Target, protein ApaG from Burkholderiales: MQHPTLHVDVHTHYLPHQSSPAQSQYRFAYTVRITNQGAQAAQIIARHWWIEDANNRTEQVRGLGIVGEQPLLEPGETYEYTSGCALQTPQGQMRGHYLCVTDEGDVFECAIAPFEFNTTAQDNVAEIHSPNQEARVLH

Starting binder, an 88-residue minibinder: SLRKFRLKIAELEEQISLLIVQLKVFVKTLNRLADAIKAGDKEQAEYYYERAKRQIGSREEQVAKILEVAGEVLEAAAEAIASGGSLD

Predicted starting complex, target first:
């Protein structure tokens, strides 16, 4: 069974005007660009994130959709969105996956390799591939 | 804990959403089958019939998974009730 290859790029940047370092409040934006490089349409159903700060404290976030939508990506289409992340440290990382369904009803995960947040870098760019996604047949 | 309970609810919503999307794809395939039958296009009708069979063939296991997750939600609820709503 053939699955779409979703290519994911993530850019992060620090939001100093929305942060309060004296109160250990560091806010970041991350912009995700998802491109369907495969031959099948795929719908993004849900997201699951693990967010880890510099003190190894981990938080999970999961829910349906992305910013209230479950986009259907035709071959060649790109979907882009920006969201926020709050940390108690000036550095951290985020990883996870999107849960997706092909236009033939097959479920797969689009894995997102860890990407970094920090207050001292310019825009952080992580090129994230979801190559060799195995079909997960939900019986 | 309350956090664990909420995470399990989210998992149940994910599984239900998956099944809904898969059933909509199945219905779409059935409508294409009906169109092929109406057109007398036997080759296309056989193609969509076989596709529809593949699409529905594993749904018993998917329903079982939903019921398993629903049970886990209730277990997490019981733990949250016992802990007085602790967020850990």
């Amino acid at each position: 069974m053939q699955h779409p290859t979703l290519h994911v790029d993530v850019h992060t940047h620090y939001l100093p005007h929305q942060s309060s370092p004296a109160q250990s409040q560091y806010r970041f934006a991350y912009t995700v660009r998802i491109t369907n490089q495969g031959a099948q349409a795929a719908q993004i159903i849900a997201r699951h994130w693990w967010i880890e700060d510099a003190n190894n404290r981990t938080e999970q976030v999961r829910g349906l959709g992305i910013v209230g939508e479950q986009p259907l990506l035709e071959p060649g289409e790109t979907y882009e969105y920006t969201s926020g992340c709050a940390l108690q440290t000036p550095q951290g990382q985020m990883r996870g996956h999107y849960l997706c369904v092909t236009d033939e009803g097959d479920v797969f995960e689009c894995a997102i390799a860890p990407f970094e947040f920090n207050t001292t870098a310019q825009d952080n760019v992580a090129e994230i591939h979801s190559p060799n996604q195995e079909a997960r047949v939900l019986h | 804990s309350l956090r664990k309970f909420r995470l399990k609810i989210a998992e149940l919503e994910e599984q239900i959403s998956l099944l809904i999307v898969q059933l909509k794809v199945f219905v779409k395939t059935l409508n294409r089958l009906a169109d092929a039958i109406k057109a007398g296009d036997k080759e296309q009708a056989e193609y969509y019939y076989e596709r529809a069979k593949r699409q529905i063939g594993s749904r018993e296991e998917q329903v079982a998974k939903i019921l398993e997750v629903a049970g886990e939600v209730l277990e997490a609820a019981a733990e949250a009730i016992a802990s007085g709503g602790s967020l850990d």

The site lay mostly on the target's strands. It ran from R62 and L64, across a hydrophobic patch formed by I45, L99, V101 and V107, to an acidic turn around D103 and E104. The starting binder laid its first helix along this surface, while its second helix reached the turn through binder R51. All structures and outcomes described here came from computational prediction, and none was measured in an experiment.

## Variant 1: Q55->K

Binder Q55, on the second helix, only grazed target E104. Replacing it with lysine left predicted binding about where it had been, and the starting design remained the best design so far.

K55 formed a salt bridge with target E104 and a hydrogen bond to its backbone. An exposed ion pair may gain little once the costs of shedding water and fixing a flexible side chain are paid.

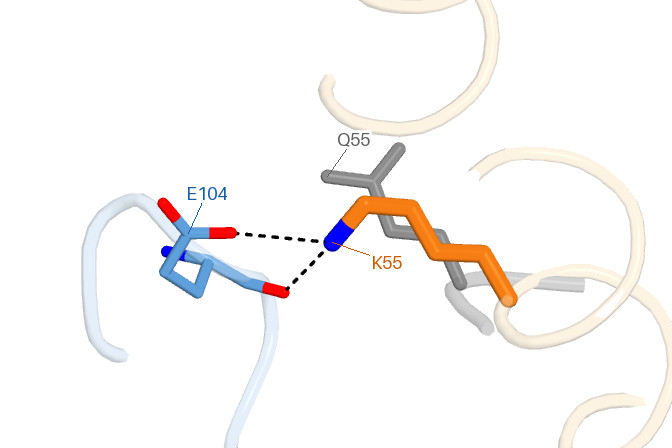
Binder edit Q55->K beside target E104, with the old side chain in gray, the new one in orange and target residues in blue. The close-ups each come from a single predicted structure, whose polar contacts are dashed; the discussion ignores those that don't recur across predictions.

## Variant 2: V25->F

On the first helix, binder V25 rested against target D103 and E104. With phenylalanine in its place the modelled interaction got stronger, and the edit was carried forward.

F25 reached target L72 and T102 while staying against D103. Binder V21 also met target Q43, and binder R51 gained a salt bridge with target D103, although binder L7 lost touch with target R62. The ring probably covered surface beside the turn that valine was too short to reach.

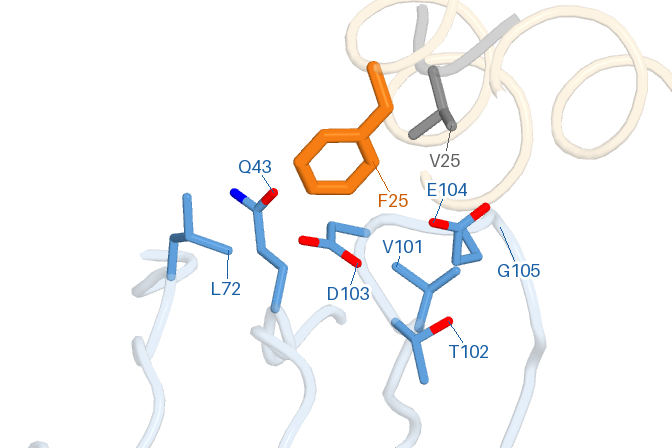
Binder edit V25->F with target Q43, L72 and V101 through G105.

## Variant 3: S58->K

Binder S58, on the second helix, made no lasting contact with the target. Lysine there was predicted to boost binding, and it joined F25 in the best design so far.

K58 lay against target G105 and formed a salt bridge with target D106. Farther away, binder E14 gained a hydrogen bond to the backbone of target G63, and binder L7 returned to target R62. Unlike K55, this lysine engaged an acidic residue that the binder had left unused, which may explain the benefit.

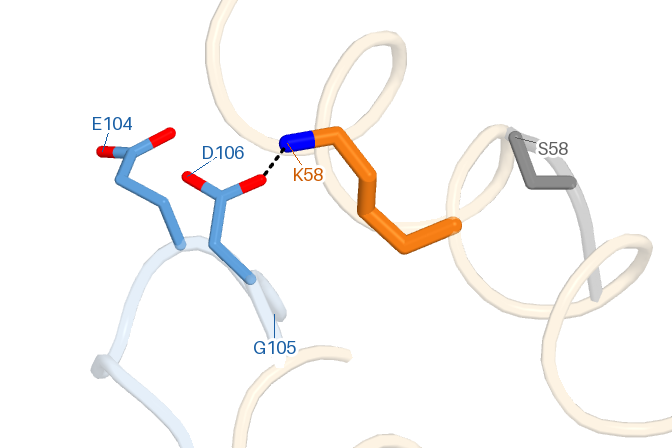
Binder edit S58->K near target E104, G105 and D106.

## Variant 4: Q22->A

The side chain of binder Q22, on the first helix, hydrogen-bonded to the backbone of target G105. The alanine variant came out behind in the prediction and was dropped.

A22 only brushed target V101 and G105. Binder R59 picked up a hydrogen bond to the G105 backbone, but binder S17 lost its bond to target Q70. Glutamine's length and amide seemed to suit this spot, and the arginine apparently could not make up for them.

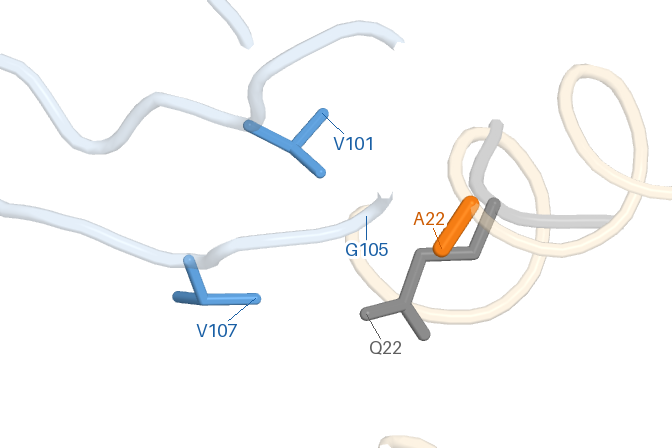
Binder edit Q22->A with target V101, G105 and V107.

## Variant 5: G57->P

Binder G57 sat in the second helix with no regular partner on the target. Proline at this position was predicted to stabilize the complex and was kept.

P57 stayed clear of the target too. Binder L7 gained contact with target Q60, and binder Q55 lost a hydrogen bond to the backbone of target D103, which does little to explain the result. Exchanging the most flexible residue for the most constrained may have settled the local backbone just before K58.

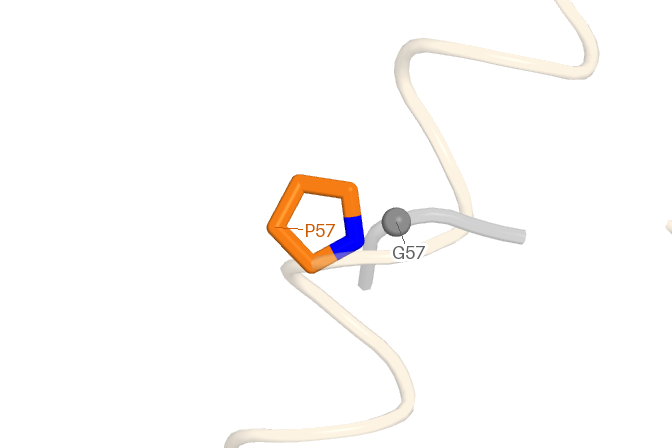
Binder edit G57->P, with no target residue close enough to be drawn.

## Variant 6: L7->M, E11->Q and F25->P

These edits all fell on the first helix. Binder L7 touched target Q60 and R62, binder E11 touched R62, and binder F25 nestled among target Q43, L72, T102 and D103. Together the edits were predicted to be severely harmful, and none was retained.

The binder could no longer be placed reliably, so there were no new contacts to interpret. Proline is a natural suspect, because it removed the ring and cannot donate a helical backbone hydrogen bond. However, none of these edits was tested alone, and the loss of charge near target R62 could also have mattered.

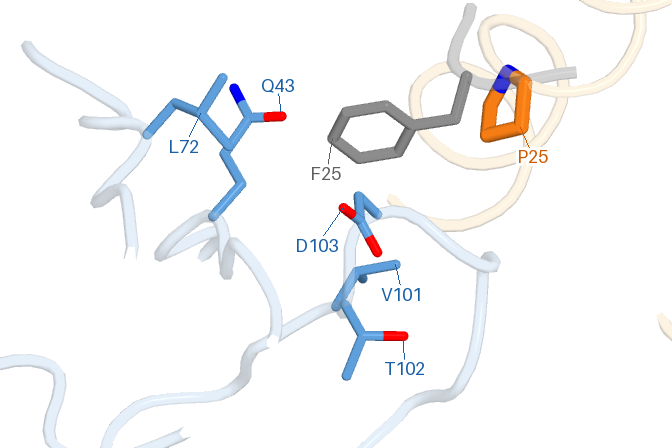
Binder edit F25->P with target Q43, L72, V101, T102 and D103.

## Variant 7: S86->K

Binder S86 lay in a loop near the C-terminus, outside the interface. Lysine there was predicted to be harmless but no help, so the best design so far kept its serine.

K86 found no partner on the target either. A positive charge presumably had to be within reach of the acidic turn to be of use.

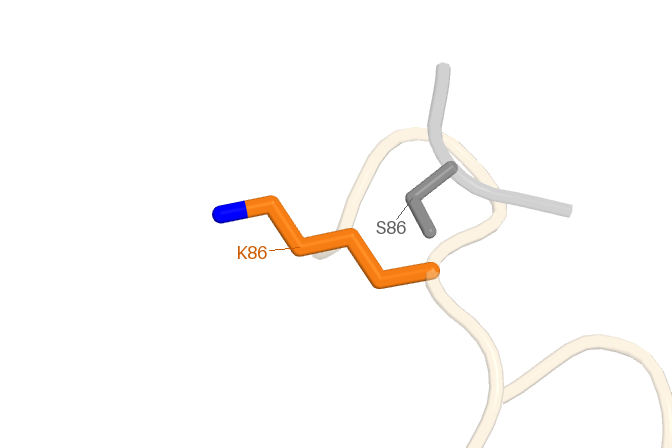
Binder edit S86->K, with no target residue near enough to appear.

## Variant 8: L18->F

Binder L18 faced the hydrophobic patch, touching target I45, L99, V101 and V107. When it became phenylalanine, the modelled interaction got much weaker, and the edit was discarded.

F18 touched the same target residues, but farther along the helix binder E11 lost target R62 and binder E14 lost its hydrogen bond to the backbone of target G63. The bulky ring probably propped the helix away from the surface. Matching the patch's hydrophobic character did not guarantee a fit.

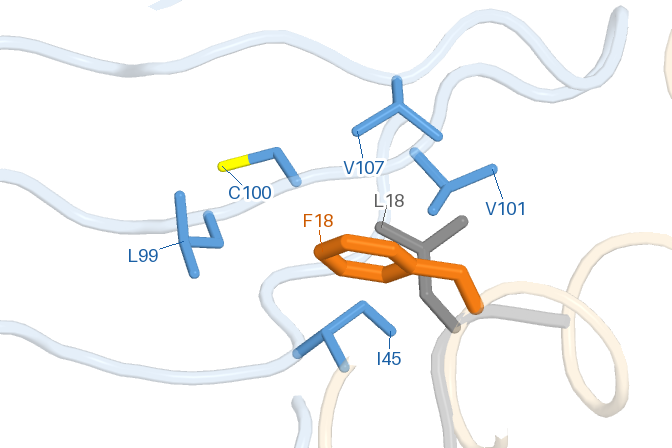
Binder edit L18->F over target I45, L99, C100, V101 and V107.

## Variant 9: V21->E

About a helical turn farther on, binder V21 sat against target Q43, I45 and V101. Glutamate was predicted to diminish binding sharply, so valine stayed.

E21 hydrogen-bonded to target Q43 and still touched I45, but it gave up V101. Binder E14 again lost its bond to target G63. The likely cost was placing a carboxylate against nonpolar surface, where the new hydrogen bond could not replace the surrounding water.

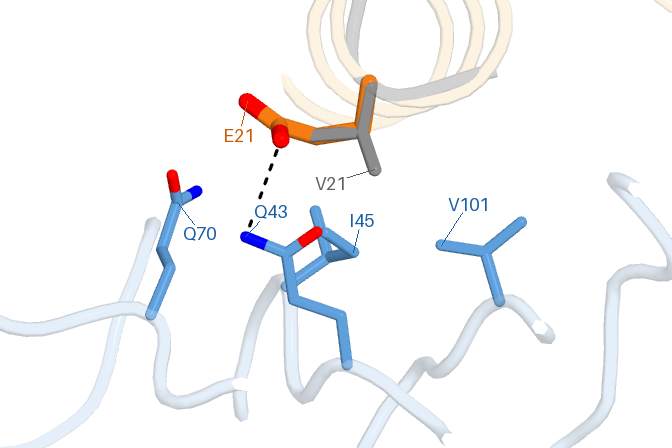
Binder edit V21->E with target Q43, I45, Q70 and V101.

## Variant 10: F25->Y

Tyrosine added only a hydroxyl to binder F25, whose ring contacted target Q43, L72, T102 and D103. This variant came out far behind in the prediction and was not pursued.

Y25 formed a hydrogen bond with target Q43 and stayed against D103, but lost L72 and T102. Binder L18 and V21 also lost contacts, and binder K58 lost a hydrogen bond to the backbone of target E104. Accommodating the hydroxyl seems to have pulled the ring out of its seat and disturbed its neighbours.

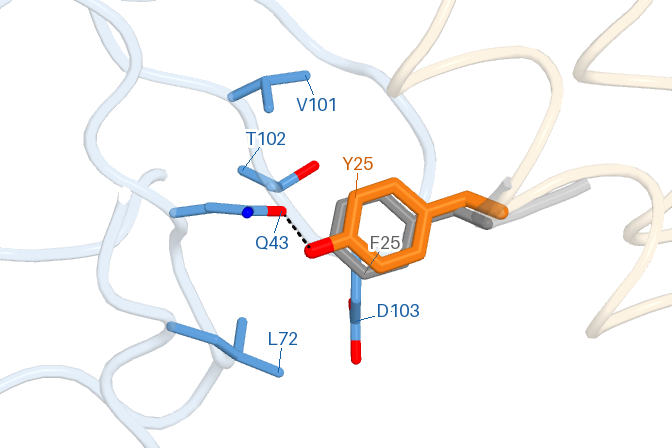
Binder edit F25->Y among target Q43, L72, V101, T102 and D103.

## Variant 11: S17->A, L18->A and Y49->L

Binder S17 hydrogen-bonded to target Q70, and binder L18 covered target I45, L99, V101 and V107. Binder Y49, on the second helix, did not engage the target. The combination was predicted to be helpful, and all three edits entered the best design so far.

A17 only skimmed target I45 and L64, A18 lightly touched leucine's former partners, and L49 remained outside the interface. Meanwhile, binder E11 gained a salt bridge with target R62, and binder Q22 settled against target G105 and V107. Small, helix-favoring residues may have let the first helix sit more snugly, which would agree with the poor result for F18. Because the edits came together, no single one could be credited.

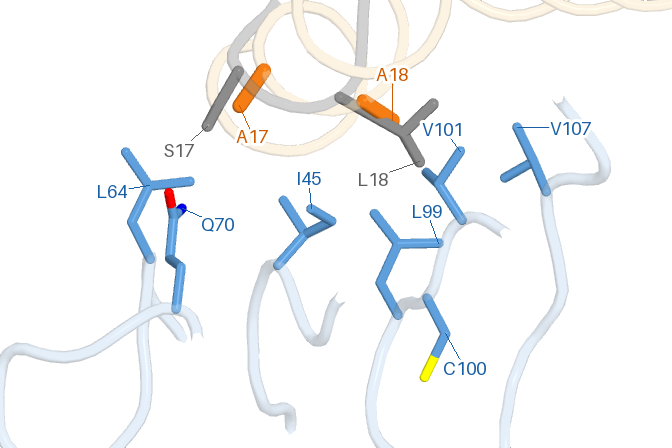
Binder edits L18->A and S17->A with target I45, L64, Q70, L99, V101 and V107.

## Variant 12: Q22->Y

Binder Q22 now lay against target G105 and V107 while keeping its hydrogen bond to the G105 backbone. Tyrosine was predicted to destabilize the complex greatly and was set aside.

Y22 still touched target G105, but both the hydrogen bond and the V107 contact were gone. Binder R51 also lost its bond to the backbone of target D103, although binder Q55 gained one there. A rigid ring probably could not follow the path that glutamine took to the turn.

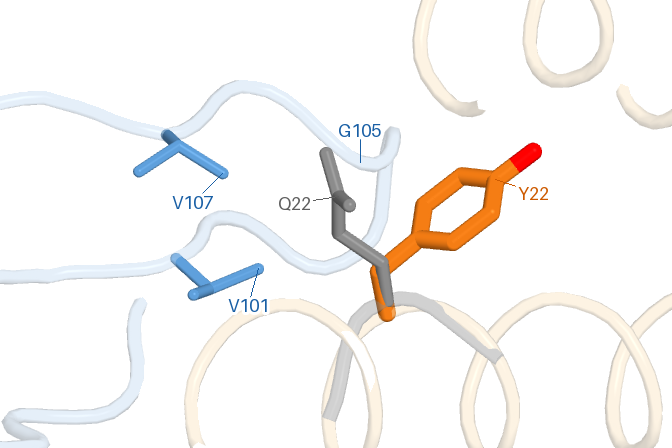
Binder edit Q22->Y beside target V101, G105 and V107.

## Variant 13: Q22->R

Arginine was tried next in place of binder Q22, with its contacts to target V107 and the G105 backbone. The modelled interaction became far weaker, and glutamine was retained.

R22 preserved the hydrogen bond and touched target V101, G105 and V107. However, binder K58 lost its contact with G105 and its hydrogen bond to the backbone of target E104. The longer, positively charged side chain may have crowded or repelled that lysine. Taken with alanine and tyrosine, this suggested that position 22 needed a hydrogen-bond donor that was also neutral and moderate in size.

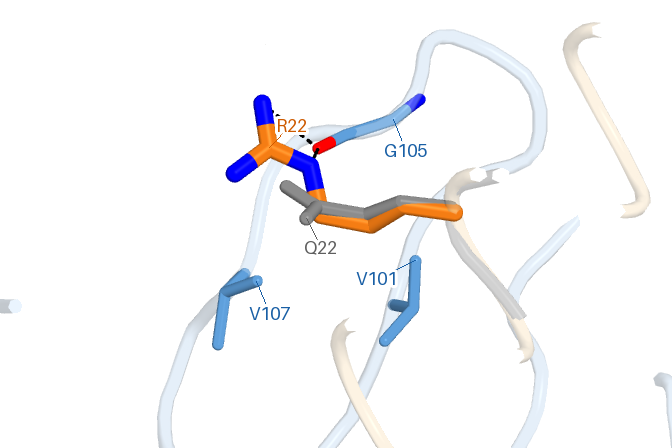
Binder edit Q22->R near target V101, G105 and V107.

## Variant 14: Q55->D

By this stage, binder Q55 rested against target E104. Aspartate was predicted to diminish binding, and the best design so far was unchanged.

D55 made only glancing contact with target E104 and G105, and binder R51 lost its salt bridge with E104. A negative charge beside the acidic turn was probably repelled, and it may have competed for R51. Since lysine had made little difference earlier, avoiding an acid here seemed to matter more than supplying a base.

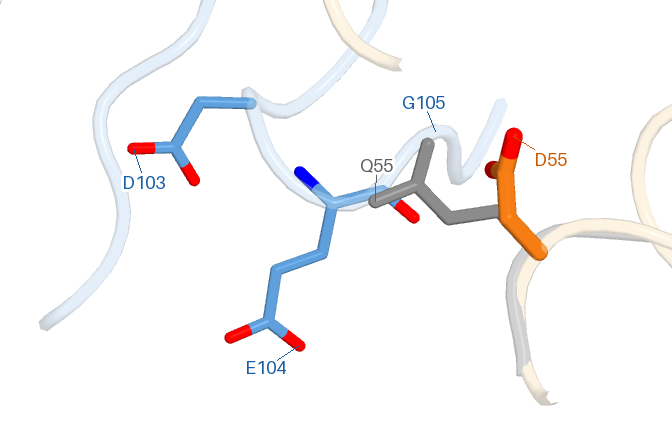
Binder edit Q55->D with target D103, E104 and G105.

## Variant 15: R3->Q

Near the start of the first helix, binder R3 lightly brushed target E59 and Q60. The glutamine variant came out roughly level in the prediction and was not adopted.

Q3 had no persistent contact with the target. The arginine had apparently been too peripheral to contribute much, despite the acidic residue nearby.

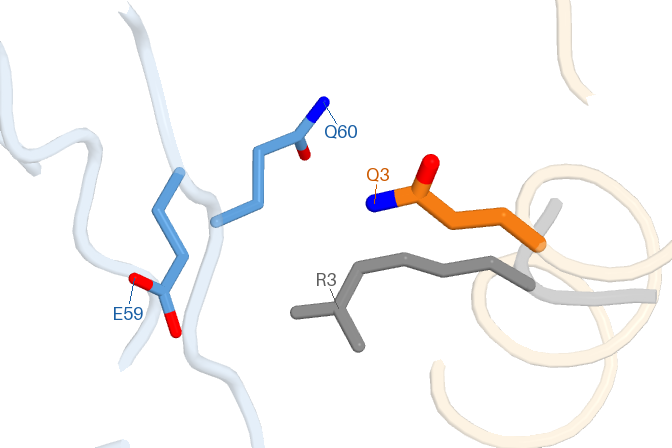
Binder edit R3->Q near target E59 and Q60.

## Variant 16: F25->K

The ring of binder F25 was in contact with target Q43, L72, V101, T102 and D103. Substituting lysine was predicted to be very harmful, so phenylalanine stayed.

K25 formed a salt bridge with target D103 and still touched V101 and T102, but it lost Q43 and L72. Binder R51 and Q55 also stopped resting against target E104. As with valine and tyrosine, target L72 went uncovered, suggesting that a broad nonpolar ring was worth more here than an ion pair.

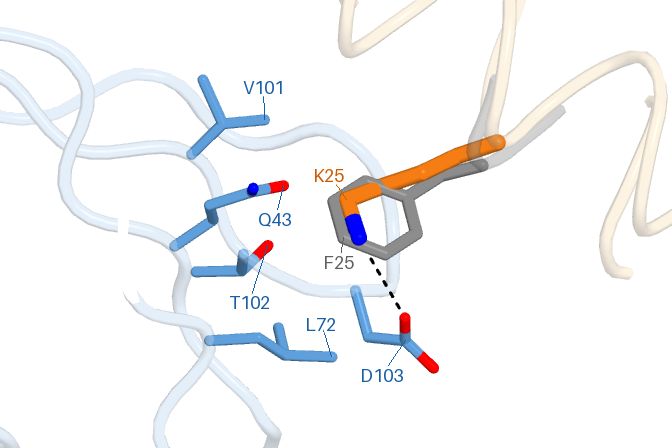
Binder edit F25->K with target Q43, L72, V101, T102 and D103.

## Variant 17: L7->F

Binder L7 leaned on target Q60 and R62 at the other end of the site. Phenylalanine had no clear effect on predicted binding, and leucine was kept.

F7 touched the same target residues, while binder E11 lost its salt bridge with R62. This edge of the interface probably had room for a ring but offered little reward for it.

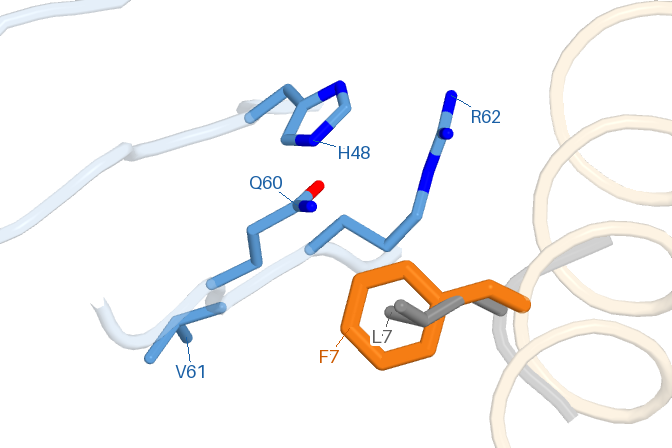
Binder edit L7->F with target H48, Q60, V61 and R62.

## The final design

The best design overall was the one from variant 11, which carried S17->A, L18->A, V25->F, Y49->L, G57->P and S58->K. It came out far ahead of the start in the prediction, and its interface was modelled with confidence.

Final binder: SLRKFRLKIAELEEQIAALIVQLKFFVKTLNRLADAIKAGDKEQAEYYLERAKRQIPKREEQVAKILEVAGEVLEAAAEAIASGGSLD

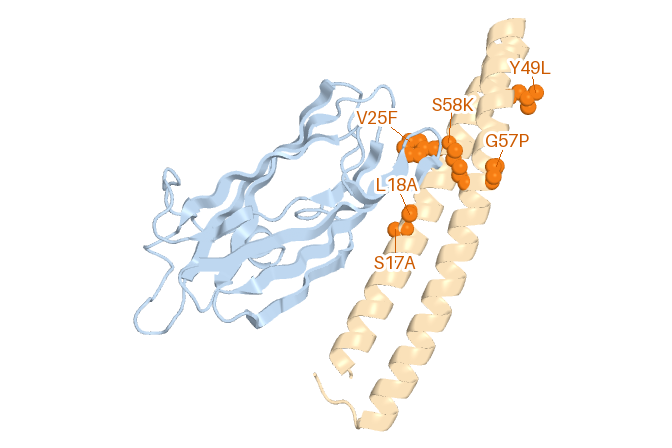
The final complex, with the target in pale blue, the binder in pale orange and the side chains that differ from the start as orange spheres.

## What this target wants from a binder

The predictions favored a helix lying close along the target's strands, with nonpolar side chains of the right size in the middle. Binder position 21 suited valine against target I45 and V101, and position 25 suited phenylalanine reaching from target L72 to D103. Alanines at binder positions 17 and 18 belonged to the best design, though they were tested only together and with L49.

At the acidic turn, the predictions favored glutamine at binder position 22, bonded to the backbone of target G105, and lysine at 58, paired with target D106. Proline at binder position 57 helped without touching the target. Binder R51 paired with target D103 and E104, and at the opposite end binder E11 and E14 paired with target R62, although none of these binder residues was edited alone. Binder positions 3, 7 and 86 tolerated the single edits tried.

The changes to avoid, according to the predictions, were a bulky ring at binder position 18, an acid at 21 or 55, alanine, tyrosine or arginine at 22, and tyrosine or lysine at 25. Proline at 25 was also suspect. A new hydrogen bond or salt bridge did not make a better predicted binder when it came at the expense of the nonpolar fit.